The target is the putative N-acetyltransferase YjaB from Hyphomicrobiales.

Target sequence: MKARLSGLFTPFGLNGPMYCVTPSSAAMASSAPDTSIRPYRAEDNAALVDIWHRASSVAHDFLPAELLVAQKKLVSEKYLPETETWVAVNGETPVGFIGLIDSFIGGLFVSPDCQGGGIGSALLDHAFRLKGHLLLEVYAANTRALSFYRRHGFCGIKRRQTDDNGLPFPLIMMQKPVPTTWQRSDRYAQD

Starting minibinder sequence: MLEIIERMEKLFNNPKITKEERKELLKYLMKLLGFNGRSAFTKEEYKALAKAVKKFIKKVEKSQ

In silico complex, binder last:
Amino acid sequence: MKARLSGLFTPFGLNGPMYCVTPSSAAMASSAPDTSIRPYRAEDNAALVDIWHRASSVAHDFLPAELLVAQKKLVSEKYLPETETWVAVNGETPVGFIGLIDSFIGGLFVSPDCQGGGIGSALLDHAFRLKGHLLLEVYAANTRALSFYRRHGFCGIKRRQTDDNGLPFPLIMMQKPVPTTWQRSDRYAQD
Amino acid sequence: MLEIIERMEKLFNNPKITKEERKELLKYLMKLLGFNGRSAFTKEEYKALAKAVKKFIKKVEKSQ
């Protein structure tokens, strides 16, 4: 049985919660003061693909090897260089990243070795300082991600039974900060 | 699914796609890679995703 510790890989991650494999004391030390956030550099590519892959590894058991190779290629060659990618580093070592498409969070990944140390929070806070508002989509079943984003000031603004392209997965669109028009009526009938 | 990933890669390499189309492709890339709040996609869910991505690719190709 797999323990679910955190749901902070992406709004759409297959394995849902982020979790740290138990044996790394250095991973827990990732909450140490020397963690910083900087722009993506080409030399980070291999490390970030590894973080993506390891964070997603539970979901890859049923995929053919050639499909996984093709997926890694797209993450490496398209996603990382073409999104606005910000990298959390501990010293010189990448430990997480967030990919932005304007104000939309395309993905948020933390090394399994470093979960529970606030790296996901730090990446989110950095993105919010840059953009002033953020949007994302979370599958309704991902209650840990929903809880995480709510704790960071996001609110659900729309629920869809399928995504815009007909995927049969209910989605919650979330936004930070709460829209002014959303608050104008002052009815907090919900949490 | 491999075929759809290869078509998506070719579309990323097409210099005629617009900046906004590239942004939508990037959003779709993460959906295609199967990141969601579930532990795994079923075979039916992968079929639905592949169909949705194919429809999007055709839409972008048609706009060229």
């Amino acid at each position: 049985m797999k323990a679910r510790l955190s749901g902070l890989f992406t709004p759409f991650g297959l394995n849902g919660p982020m979790y740290c494999v138990t044996p790394s004391s250095a991973a827990m030390a990732s909450s140490a003061p020397d963690t910083s956030i900087r722009p993506y550099r080409a030399e980070d590519n291999a490390a970030l693909v590894d973080i993506w892959h390891r964070a997603s590894s539970v979901a890859h058991d049923f995929l053919p090897a050639e499909l996984l190779v093709a997926q890694k290629k797209l993450v490496s060659e398209k996603y990382l260089p073409e999104t606005e990618t910000w990298v959390a580093v501990n010293g010189e070592t990448p430990v997480g990243f967030i990919g932005l498409i304007d104000s939309f969070i395309g993905g948020l990944f933390v090394s399994p070795d470093c979960q529970g140390g606030g790296i996901g929070s730090a990446l989110l806070d950095h993105a919010f300082r840059l953009k002033g508002h953020l949007l994302l989509e979370v599958y309704a079943a991902n209650t840990r991600a929903l809880s995480f984003y709510r704790r960071h000031g996001f609110c659900g603004i729309k629920r869809r039974q399928t995504d815009d392209n007909g995927l049969p997965f209910p989605l919650i669109m979330m936004q930070k900060p709460v829209p002014t028009t959303w608050q104008r009526s002052d009815r907090y009938a919900q949490d | 699914m491999l075929e759809i990933i290869e078509r998506m890669e070719k579309l990323f390499n097409n210099p005629k796609i617009t900046k906004e189309e590239r942004k939508e492709l990037l959003k779709y890339l993460m959906k295609l890679l199967g990141f969601n709040g579930r532990s795994a996609f079923t075979k039916e869910e992968y079929k639905a995703l592949a169909k949705a991505v194919k429809k999007f690719i055709k839409k972008v190709e048609k706009s060229q």

All structures and binding outcomes described here come from computation, not experiment.

## Variant 1: A48→Q

A48, in the binder's third helix, rests against target P168. Swapping it for glutamine is predicted to stabilize the complex. Q48 keeps that contact, while binder Y28 gains a hydrogen bond to target D163 and binder K55 meets target N165, so the benefit may be indirect. This variant becomes the parent sequence.

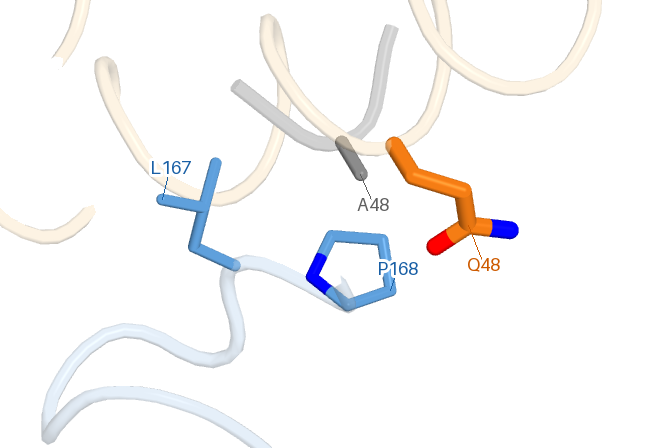
A48→Q beside target L167 and P168, with the old side chain gray, the new one orange and target residues blue. These views use one predicted model apiece and draw its polar contacts as dashes; the discussion ignores those that don't recur across predictions.

## Variant 2: K31→H

In helix 2, binder K31 forms salt bridges with target E137 and D163 and touches Y139, L167 and L171. Histidine leaves predicted affinity about the same. H31 loses the bridges but packs against and hydrogen-bonds to Y139, which may compensate. The parent sequence keeps lysine.

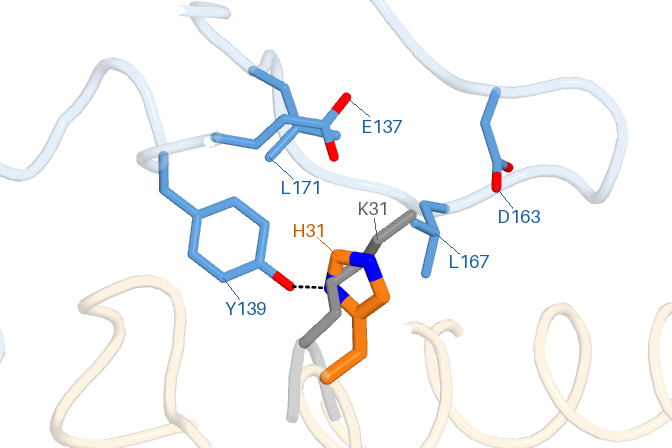
K31→H among target E137, Y139, D163, L167 and L171.

## Variant 3: E9→H

Binder E9, in helix 1, pairs with target K73, touches L74 and lies near the like-charged E77. With histidine, the modelled interaction gets weaker. H9 hydrogen-bonds to E77, but the salt bridge disappears and the binder shifts. The charge pair probably outweighs the nearby repulsion, and E9 stays.

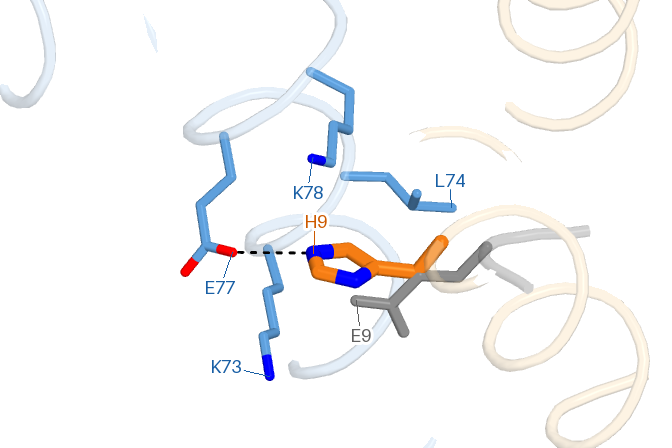
E9→H with target K73, L74, E77 and K78.

## Variant 4: A52→H

The small A52 of binder helix 3 sits against target N165 and L167. The histidine variant is predicted to bind more weakly. H52 hydrogen-bonds to the N165 backbone but leaves L167 as the binder moves, suggesting that the ring is too bulky for the original fit. Alanine is retained.

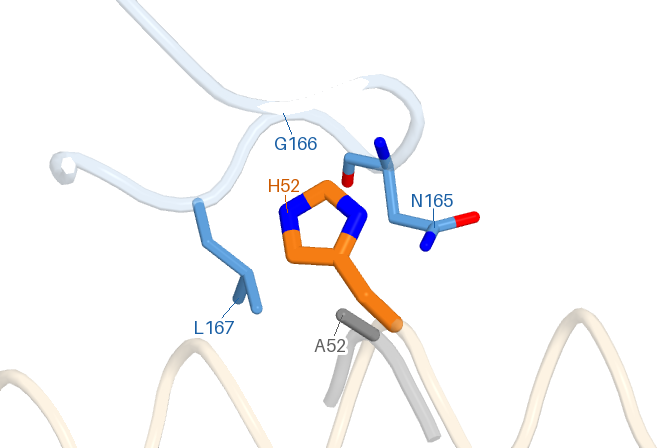
A52→H near target N165, G166 and L167, with the old binder overlaid on the new pose.

## Variant 5: I5→Y

Binder I5, in helix 1, lies along a target helix, contacting L67, A70, Q71 and L74. Predicted affinity increases with tyrosine. Y5 preserves these contacts and adds a hydrogen bond to Q71, so a ring with a polar tip appears to suit this largely nonpolar patch. The swap joins the parent sequence.

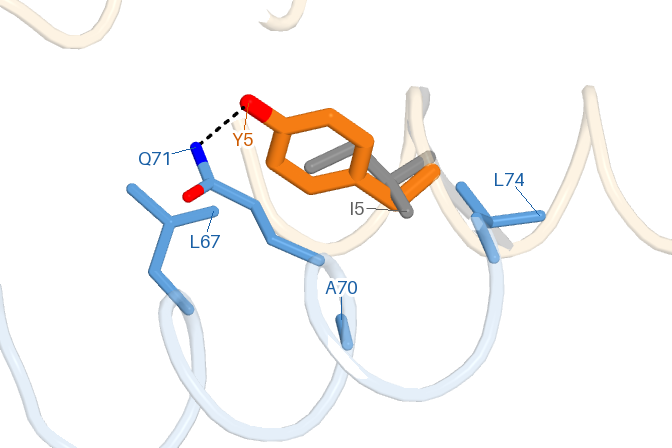
I5→Y against target L67, A70, Q71 and L74.

## Variant 6: L26→W

From helix 2, binder L26 touches target E82 and T83. Tryptophan is predicted to be severely damaging. The variant cannot be placed reliably on the target, so its contacts are unknown, although the large indole may simply lack room. Leucine stays.

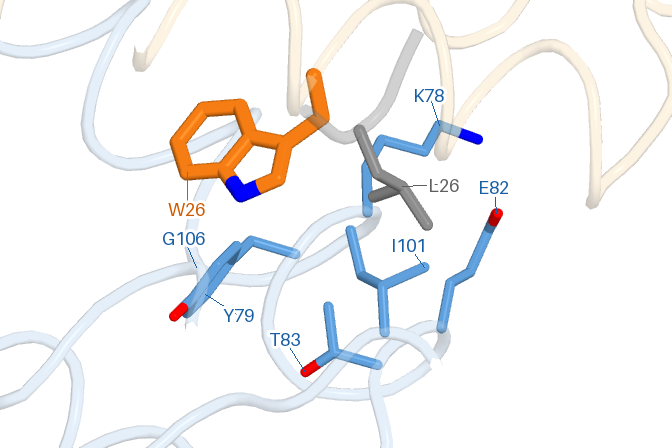
L26→W overlaid on the parent's pose, near target Y79, E82, T83 and I101.

## Variant 7: F12→L

Binder F12, in helix 1, leans on target K78. Leucine is predicted to be tolerated, with no clear gain. L12 also meets K78, suggesting that the lysine's hydrocarbon stem does not require an aromatic partner. The parent sequence is unchanged.

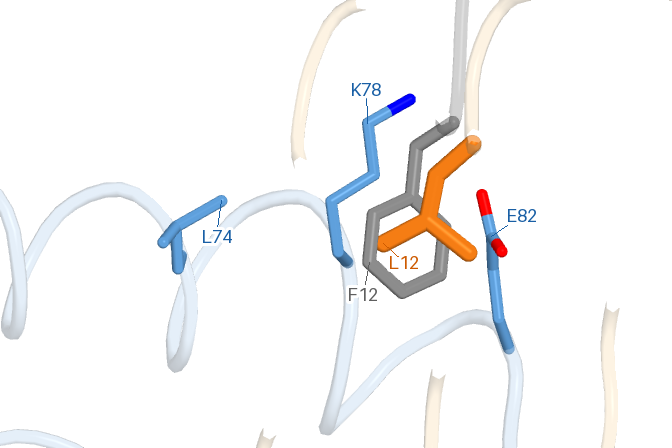
F12→L beside target L74, K78 and E82.

## Variant 8: F35→G

F35, in the loop after binder helix 2, contacts target L167 and F169. Replacing it with glycine is predicted to be advantageous. G35 only grazes target F109, while binder L26 gains contact with target Y79. These contacts do not readily explain the result, though glycine may let the loop settle with less strain. The swap is carried forward.

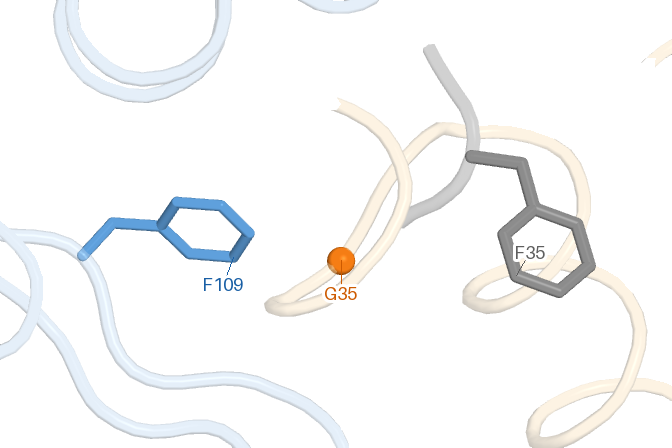
F35→G near target F109, with the old binder overlaid on the new pose.

## Variant 9: K27→R

Binder K27, in helix 2, lies across target strand residues I101 and F104. The modelled interaction is about as strong with arginine. R27 touches only F104, but one long, positively charged side chain seems able to stand in for another. Lysine remains.

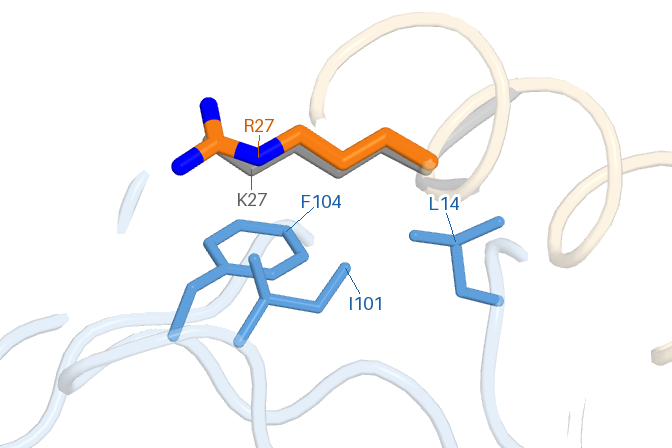
K27→R with target L14, I101 and F104.

## Variant 10: F12→R

Binder F12 still rests on target K78. Arginine here is predicted to destabilize the complex. R12 leaves K78 for a salt bridge with target E82, the binder shifts, and its E9 loses the bridge to target K73. The new charge pair apparently costs more than it returns, and the swap is dropped.

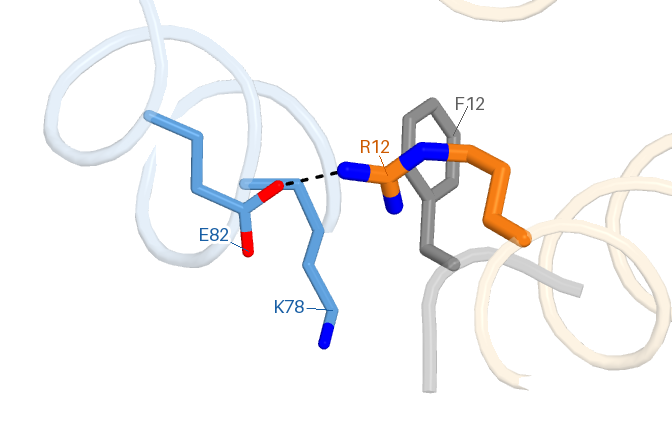
F12→R beside target K78 and E82.

## Variant 11: L49→D

In helix 3, binder L49 makes a nonpolar contact with target L167. The aspartate variant is predicted to bind more tightly. D49 hydrogen-bonds to target Y139, and the binder repositions so that its E45 also engages Y139 and its E44 reaches target F169. These gains plausibly outweigh the hydrogen bonds that binder Y28 loses to target D163 and N165. D49 enters the parent sequence.

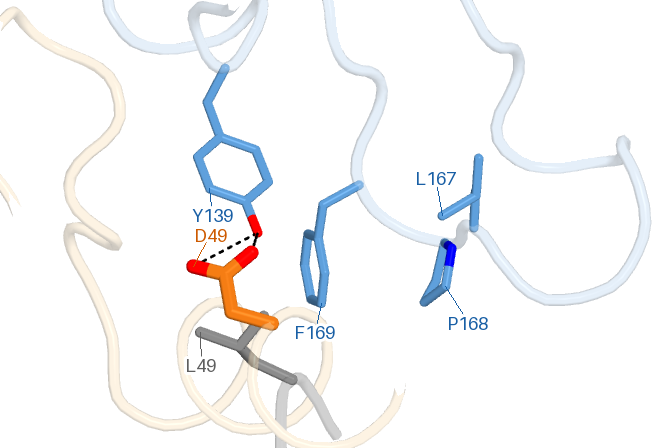
L49→D among target Y139, L167, P168 and F169.

## Variant 12: E45→Y

Binder E45, in helix 3, lies against target Y139 and F169, with a backbone hydrogen bond to Y139. Predicted affinity hardly changes with tyrosine. Y45 touches both rings without that bond, so aromatic packing may merely offset the loss. Glutamate is kept.

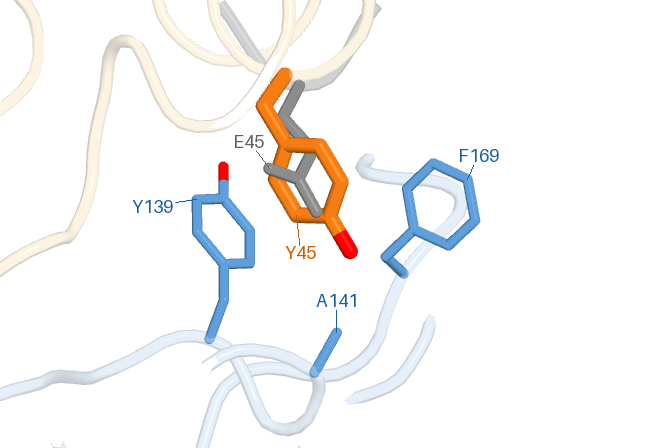
E45→Y with target Y139, A141 and F169.

## Variant 13: F12→L

In the parent sequence that now carries G35 and D49, binder F12 remains against target K78. The leucine swap is again predicted to be neutral. L12 holds the same contact, supporting the idea that either nonpolar side chain serves. F12 stays.

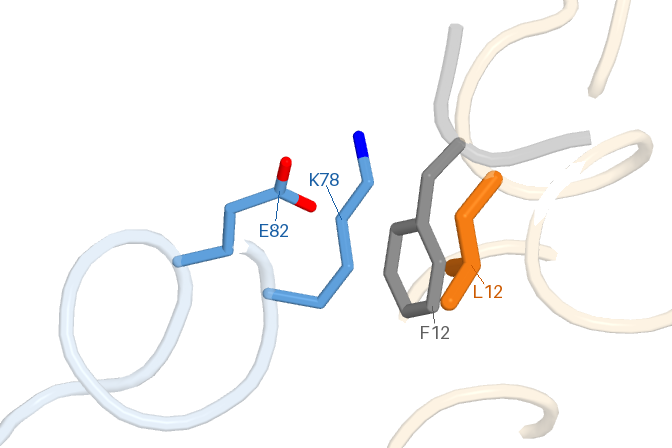
F12→L near target K78 and E82.

## Variant 14: N36→R

Binder loop residue N36 hydrogen-bonds to the backbone of target I105, touches G107 and L108, and makes a backbone hydrogen bond to Y149. The arginine variant is predicted to bind about equally well. R36 instead forms a salt bridge with target E137 and contacts L171, apparently an even trade. The swap is not adopted.

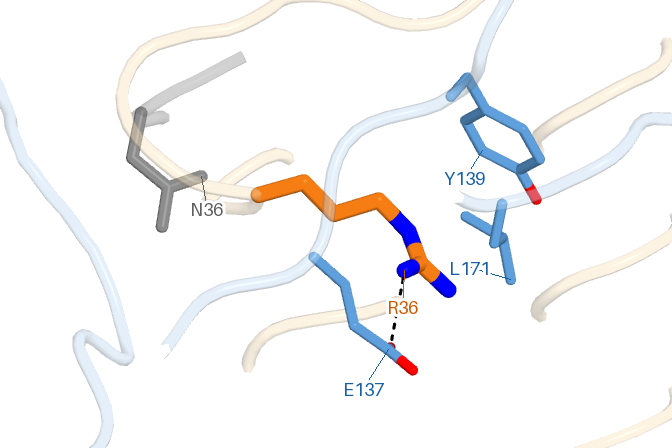
N36→R near target E137, Y139 and L171, with the old binder overlaid on the new pose.

## Variant 15: R38→F

In the same binder loop, R38 forms a salt bridge with target E137. Phenylalanine leaves the modelled interaction similar in strength. F38 lies against target L5, L8 and A145, where nonpolar packing may replace the lost charge pair. Arginine remains.

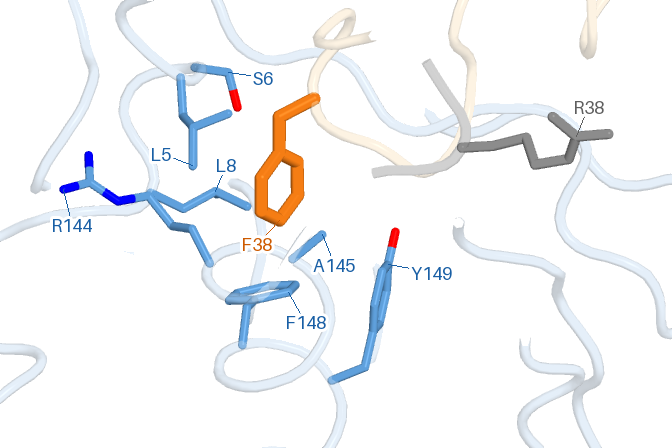
R38→F near target L5, L8 and A145, with the old binder overlaid on the new pose.

## Variant 16: L33→M

Binder L33, in helix 2, nestles against target W52, Q71 and V75, with a backbone hydrogen bond to W52. Methionine is predicted to be tolerated without benefit. M33 loses Q71 but preserves the rest, probably because it is similarly sized and nonpolar. Leucine is retained.

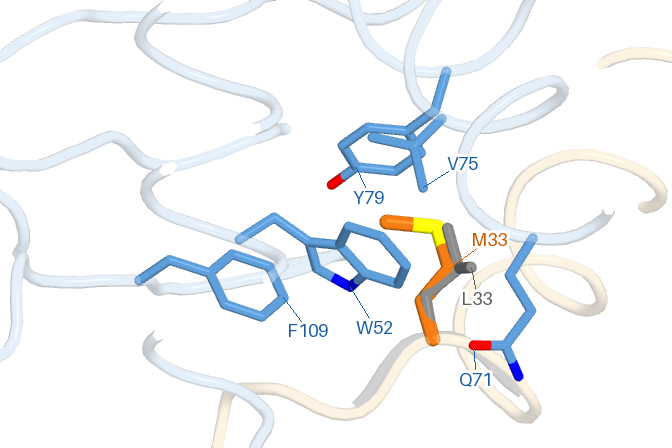
L33→M among target W52, Q71, V75, Y79 and F109.

## What the target favors

The best design carries I5→Y + F35→G + A48→Q + L49→D. It is predicted to bind far more tightly than the starting sequence, and its interface is modelled with confidence.

Final sequence: MLEIYERMEKLFNNPKITKEERKELLKYLMKLLGGNGRSAFTKEEYKQDAKAVKKFIKKVEKSQ

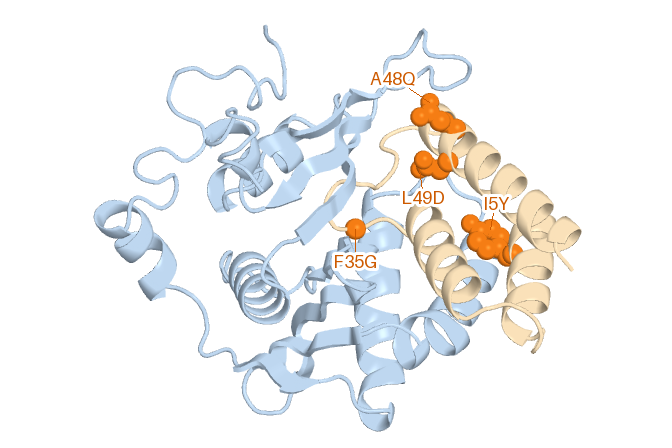
The final complex, with the target pale blue, the binder pale orange and side chains that differ from the start as orange spheres.

On binder helix 1, the predictions favor tyrosine at position 5, to cover the target's L67–L74 patch and hydrogen-bond to Q71. They also favor glutamate at 9, opposite target K73, and a nonpolar residue at 12, against target K78.

On helix 2, they favor leucine over tryptophan at 26, while accepting lysine or arginine at 27, lysine or histidine at 31, and leucine or methionine at 33, beside target W52. The following loop does better with glycine than phenylalanine at 35, and positions 36 and 38 can change partners at little predicted cost. On helix 3, the preferred residues are polar: glutamine at 48, which in the final model hydrogen-bonds to the backbone of target F169, and aspartate at 49, which bonds to target Y139.

The predictions disfavor bulky rings at binder positions 26 and 52, histidine at 9 and arginine at 12. The swaps at 9, 12 and 52 each create a polar bond yet lower predicted affinity, so a new contact is best judged alongside what the rest of the interface gives up.